Scientist: A tryptophan stands out on this site, set in a helix near several arginines and a long loop. The target is CasB, a subunit of the CRISPR Cascade complex from Actinomycetes, and the binder is a 91-residue minibinder.

The target sequence is: MSSDSRESRFYWTRHTTGDGRWIRAGDGNGMPPGADLAKLRRGLGREPGDVPEMWRFYTTLNREGNKTAWLAGEHDALALFALHQQSQSRPMHRAGVGLGTAVRALRNFNGDGAQKQSNDRGTPKQDRIEAVDRRFAAAATASSRSELVLHLRGLITQLRGVGQGLDYTALHKDLANWEKPEEASKIRRRWGSQYFVDRTISKPSASSAEEDQK

The starting binder is: MKIINLNKLSDKEVEKLFKKYAKFFNKKHIKKMLKIFFDARKKGYSAVLAYAENKGKITAIALYIFPDKDKKHPDVDAYLEPDGELEIYPF

Colleague: All structures and outcomes here are model predictions, so experiments could show something different. That tryptophan is the target's W55, and the loop includes its L61 through K67. The binder meets them mainly with its strands and nearby loops.

Scientist: What happens with A52->G/K72->R? The binder's A52, on the second strand, rests against the target's W55, while its loop residue K72 only grazes the target's L61 and N62.

Colleague: That variant is a poorer predicted binder, so the start remains the working design. Glycine hardly reaches W55, and the arginine just brushes the target's R6. Losing the methyl group may cost packing and loosen the strand, though either mutation could be responsible.

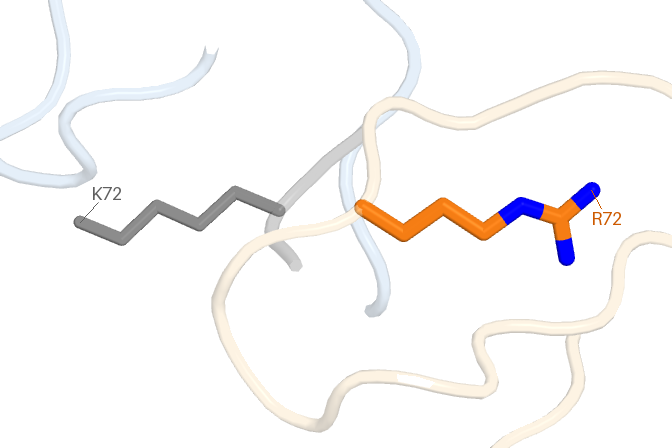
K72->R with no target residue near enough to draw; in close-ups, old side chains are gray, new ones orange and target residues blue. Dashes in these pictures mark polar contacts in a single prediction; the text goes by what most predictions agree on, which may be fewer bonds.

Scientist: And M1->Q/Y64->L? The binder's M1 lies against the target's G49, W55, Y58 and K67. Its Y64, on the third strand, hydrogen-bonds to the backbone of W55 and touches the target's L61.

Colleague: The result is a poorer predicted binder, with no reliable placement on the target. Glutamine is probably too polar for methionine's aromatic surroundings, and leucine lacks tyrosine's hydroxyl, but their effects can't be separated.

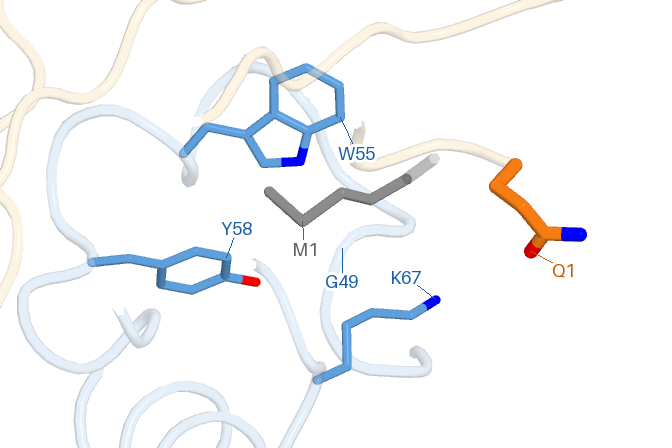
M1->Q, overlaid on the earlier pose, with the target's G49, W55, Y58 and K67.

Scientist: What about A52->V alone, where the alanine meets the target's W55?

Colleague: It is a far poorer predicted binder, and the model finds no convincing pose. Valine usually suits a strand, so the likely trouble is that its branched side chain has no room against the tryptophan.

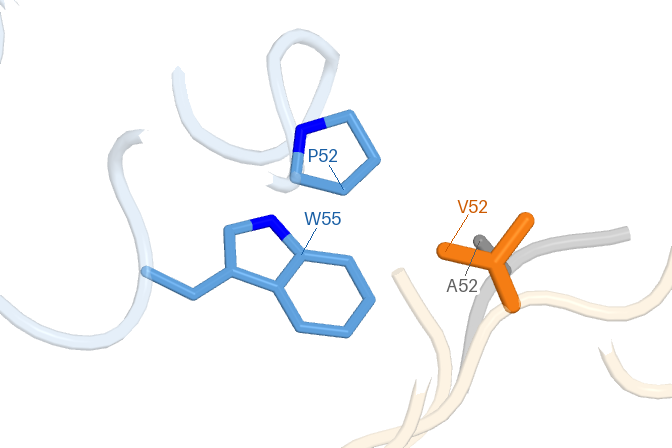
A52->V beside the target's P52 and W55.

Scientist: How does D77->T fare? That aspartate, on the binder's fourth strand, has no lasting contact with the target.

Colleague: This gives a better predicted binder and becomes the working design. Threonine packs against the target's R56, taking over from the binder's V76. The binder's E87 also forms a salt bridge with R56, and its P74 meets the target's T59. Threonine's methyl probably suits the arginine's hydrocarbon stem, and its branching may steady the strand.

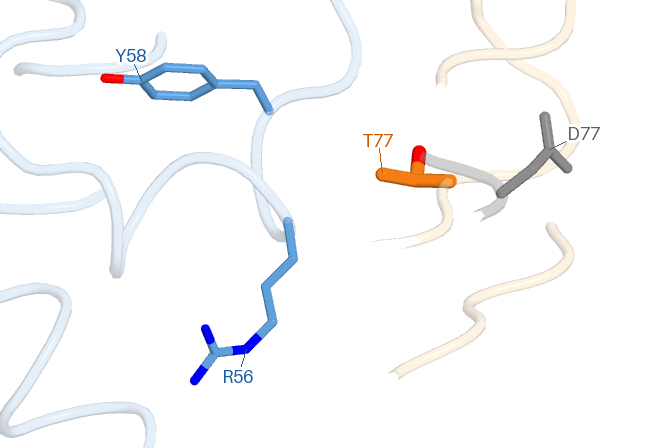
D77->T with the target's R56 and Y58.

Scientist: Take K71->L. In the working design, this loop lysine only skims the target's R63.

Colleague: It is about as good a predicted binder, and the mutation isn't kept. Leucine touches the target's R6 and its backbone hydrogen-bonds to R63, while the bridge from the binder's E87 to the target's R56 disappears. The gains and loss may offset each other.

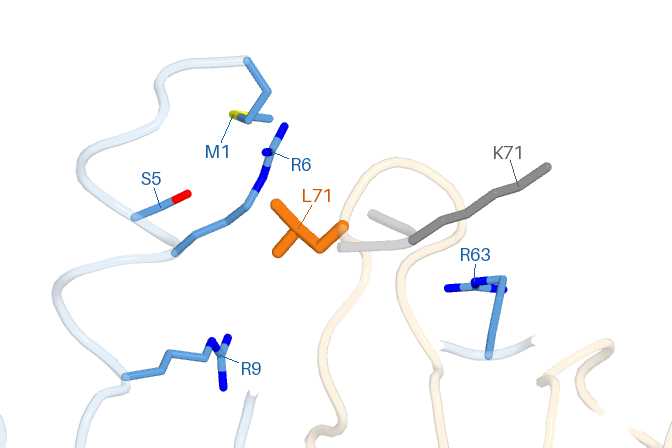
K71->L near the target's R6, R9 and R63.

Scientist: What of A62->V/K71->Q? The binder's A62, on the third strand, scarcely reaches the target's W55, and K71 has that same faint contact with R63.

Colleague: Together they make a poorer predicted binder. Valine does pack on W55, but the binder's V48 loses the target's G65, and glutamine only brushes the target's loop. A branched side chain might nudge the sheet out of place, though the glutamine could also contribute.

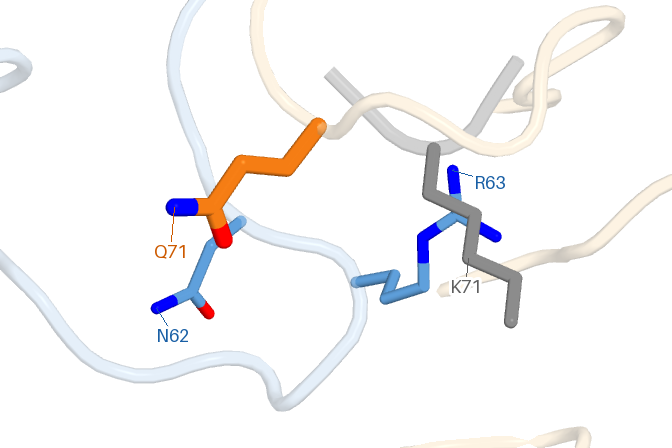
K71->Q beside the target's N62 and R63.

Scientist: Consider K72->D/T77->D. The lysine is in marginal contact with the target's R6 and T59, and the threonine packs on its R56.

Colleague: We get a poorer predicted binder. The binder's D72 touches the target's N62 and forms a salt bridge with R63, but also sits near the negatively charged E64. Its D77 lets go of R56. Undoing the earlier threonine gain probably explains at least part of the decline.

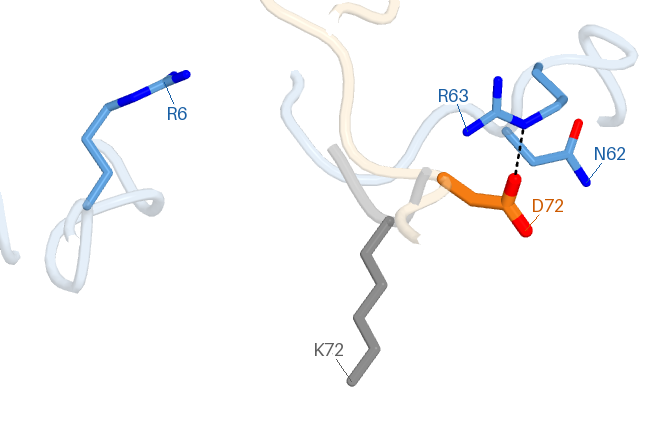
K72->D with the target's R6, N62 and R63.

Scientist: And A62->N/Y89->F? The alanine is still barely against the target's W55. The binder's Y89, on the fifth strand, packs on the target's R56 and hydrogen-bonds to it.

Colleague: The pair yields a better predicted binder, and both mutations enter the working design. Asparagine packs on W55, while phenylalanine lies against the target's Y11 and R14. The flat amide may fit the tryptophan better than valine does, and losing the hydroxyl may free the ring to settle elsewhere. Neither mutation can take the credit alone.

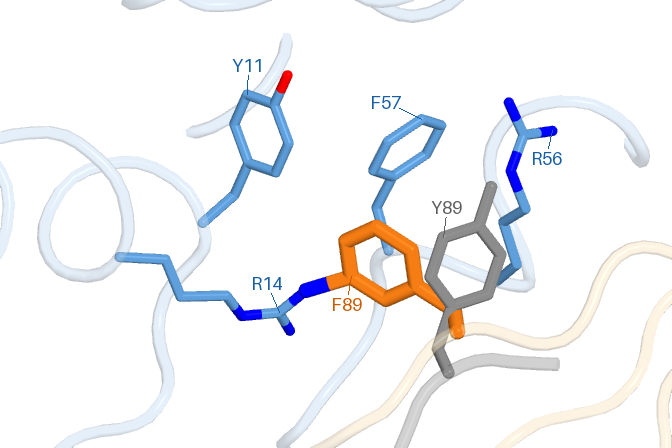
Y89->F among the target's Y11, R14, R56 and F57.

Scientist: What does A50->R/Y64->W do? Both binder residues pack on the target's W55, and Y64 also bonds to its backbone and touches L61.

Colleague: The variant is a far poorer predicted binder, without a dependable pose. Both replacements are larger, so crowding around W55 is a plausible cause. The tyrosine hydroxyl is gone too.

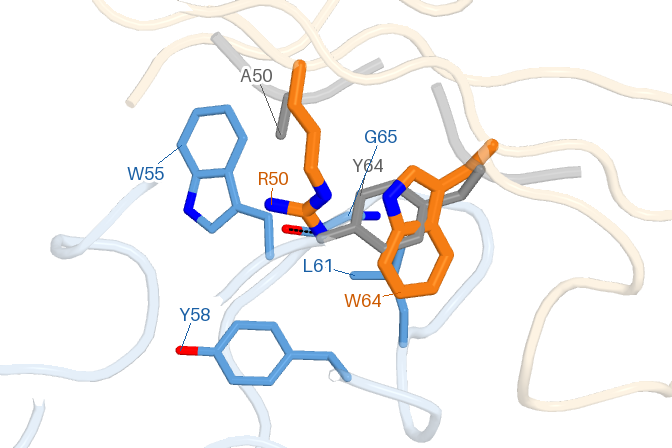
A50->R/Y64->W around the target's W55, Y58, L61 and G65.

Scientist: How about I3->L/F91->I? The binder's I3, on the first strand, touches the target's G65, and its terminal F91 lies against the target's R9 and R14.

Colleague: Here we have a better predicted binder, and both are carried forward. Leucine reaches the target's L61 and N66 as well as G65. Isoleucine packs on the target's T59, with its backbone hydrogen-bonded to R9. The binder's N5 and V48 also gain contact with the target's E64 and L61, respectively. Closer fit along the loop seems likely, though the credit can't be divided.

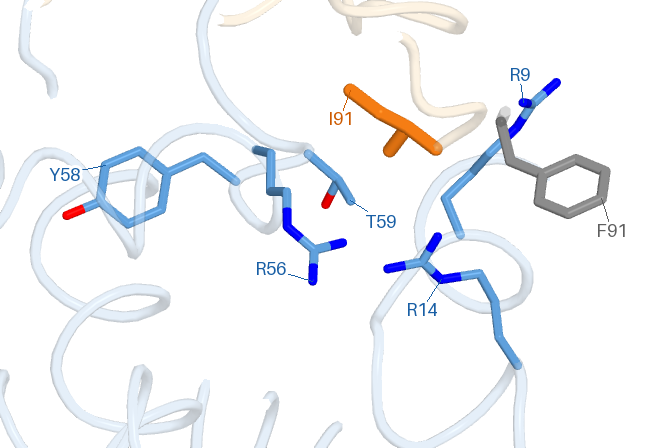
F91->I with the target's R9, R14, R56, Y58 and T59.

Scientist: Now S46->R/Y79->R. The binder's S46, on the second strand, hydrogen-bonds to and packs on the target's R63. Its Y79, on the fourth, rests on the target's P52.

Colleague: That is a poorer predicted binder. The binder's R46 forms a salt bridge with the target's E64 but lies close to the positive R63. Its R79 trades packing on P52 for a hydrogen bond to that backbone, and its A60 and Y64 lose their packing on W55. Repulsion and looser packing may outweigh the new polar contacts.

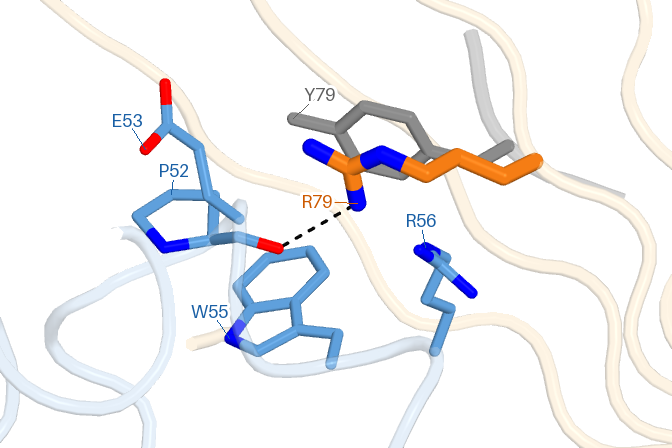
Y79->R beside the target's P52, E53, W55 and R56.

Scientist: What about K72->N? The lysine only grazes the target's L61, N62 and R63.

Colleague: It is neither a better nor a poorer predicted binder, so lysine stays. Asparagine packs on the target's N62, but this peripheral contact apparently adds little.

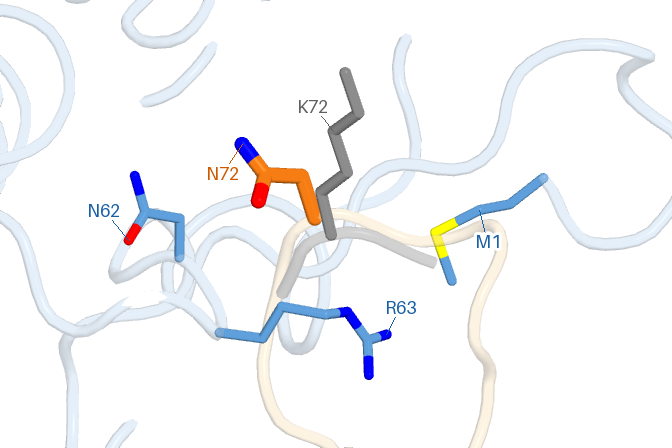
K72->N near the target's N62 and R63.

Scientist: And S46->P/K71->T? The serine has its hydrogen bond to the target's R63. The lysine now bonds to R63 through its backbone and sits near the like-charged R9.

Colleague: They give a comparable predicted binder, and neither is kept. Proline still packs on R63 without the hydrogen bond, and threonine hardly touches it. The binder's D68 loses a backbone bond to R63 while its K69 gains one, so this arginine seems able to switch partners.

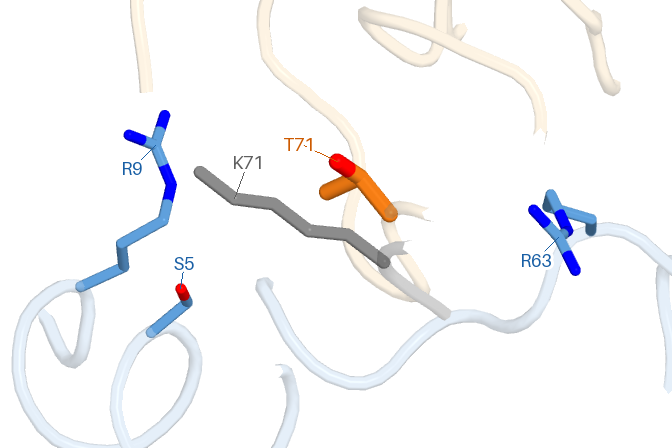
K71->T with the target's S5, R9 and R63.

Scientist: Where does M1->V/F66->T lead? The methionine still lies among the target's G49, W55, Y58 and K67. The binder's F66, on the third strand, covers the target's L61, N62 and R63.

Colleague: To a far poorer predicted binder. Valine keeps most of methionine's contacts but misses Y58, and threonine barely reaches R63. The binder's D75 also loses its salt bridge with the target's R9. Both replacements probably leave gaps, and the missing ring may matter more, though that isn't isolated.

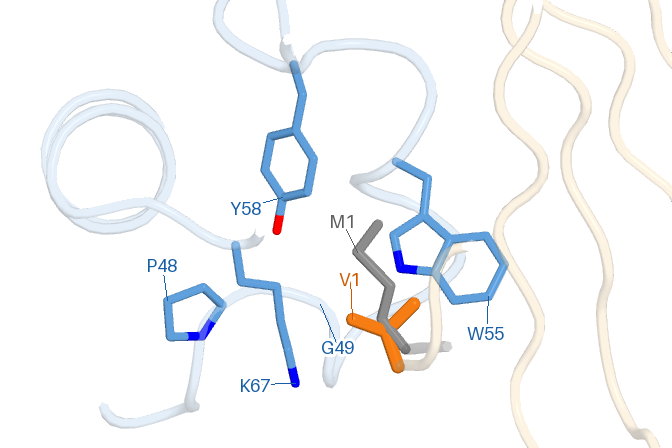
M1->V with the target's P48, G49, W55, Y58 and K67.

Scientist: What does K71->T do by itself, given the lysine's backbone bond to the target's R63 and its nearness to R9?

Colleague: It leaves an essentially equivalent predicted binder and isn't adopted. Threonine keeps the backbone bond, which needs no particular side chain. Removing the charge near R9 brings no clear benefit, perhaps because water already screens it.

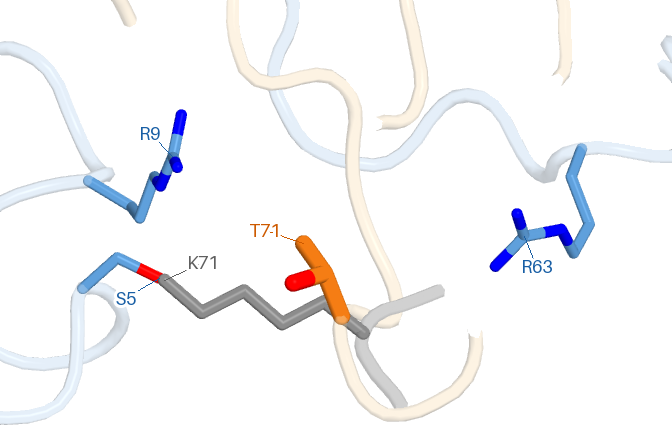
K71->T alone, beside the target's S5, R9 and R63.

Scientist: And combined, as K71->T/K72->N? The first lysine holds the target's R63 by its backbone, and the second just skims L61 through R63.

Colleague: As a predicted binder it is about level with the working design, which stays. The backbone bond persists, asparagine only skims the same residues, and the binder's Y79 picks up the target's W55. Neither lysine side chain appears essential.

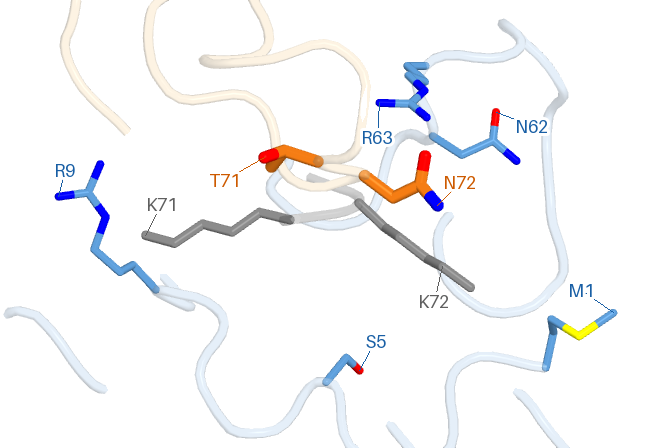
K71->T/K72->N near the target's R9, N62 and R63.

Scientist: What about F25->L/H29->Y? These sit in a binder loop and its second helix, and neither touches the target consistently.

Colleague: The variant is a similar predicted binder and is set aside. The new residues make no steady contact either. A few contacts elsewhere lapse, including the binder's Y64 packing on the target's W55, for no evident reason.

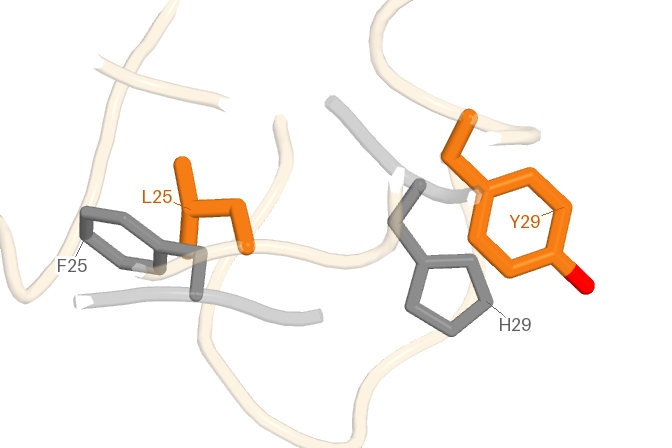
F25->L/H29->Y, with no target residue close enough to draw.

Scientist: And P82->A, at a binder loop position with no regular target contact?

Colleague: It is much the same predicted binder, so proline stays. Alanine doesn't engage the target either, and the loop apparently tolerates the added flexibility.

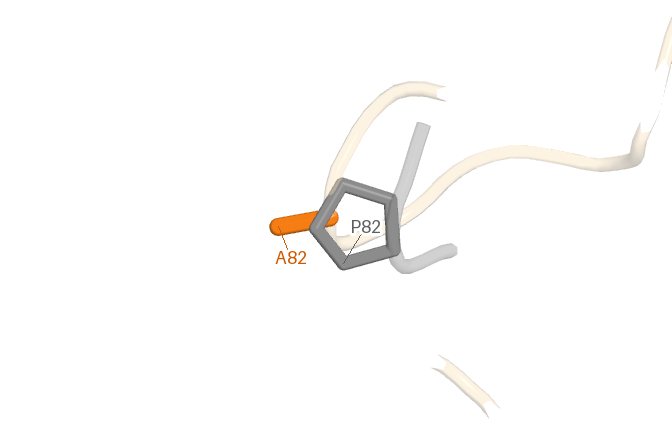
P82->A, with no target residue within drawing range.

Scientist: Which design comes out best overall?

Colleague: The one carrying I3->L/A62->N/D77->T/Y89->F/F91->I. It is a far better predicted binder than the start, with a confidently modelled interface.

Its sequence is: MKLINLNKLSDKEVEKLFKKYAKFFNKKHIKKMLKIFFDARKKGYSAVLAYAENKGKITAINLYIFPDKDKKHPDVTAYLEPDGELEIFPI

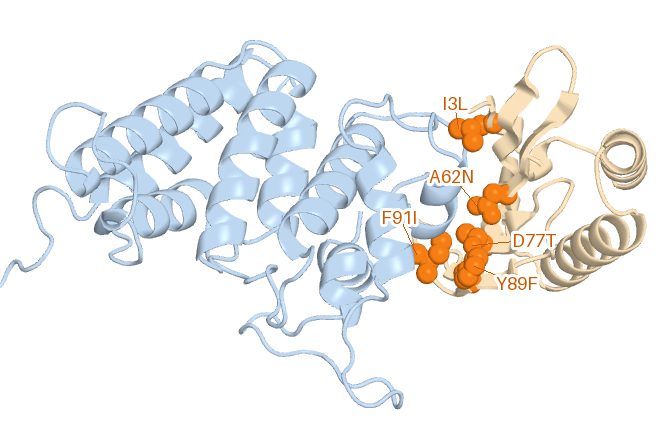
The final complex, with the target pale blue, the binder pale orange and side chains that differ from the start as orange spheres.

Scientist: So what does this target want from a binder?

Colleague: The predictions favor a close fit around the target's W55: alanines at binder positions 50, 52 and 60, asparagine at 62, a long nonpolar methionine at 1, and tyrosine at 64 bonding to the backbone. Along the target's L61 to N66 loop, they favor hydrophobic cover from the binder's L3, V48 and F66, with the target's R63 held largely by backbone bonds.

Near the target's R56, they prefer threonine to aspartate at binder position 77, alongside F89, which packs on that arginine in the final model. The binder's D75 and the backbone of I91 engage the target's R9, while the binder's Y79 covers P52. Binder positions 71 and 72 accept some neutral replacements without gain.

The models argue against extra bulk at binder position 52 and, with less certainty because the mutations come in pairs, against enlarging 50 and 64, shrinking 1 and 66, or placing arginines at 46 and 79. A new salt bridge is no assurance of a better predicted binder when like charges sit nearby or packing is lost.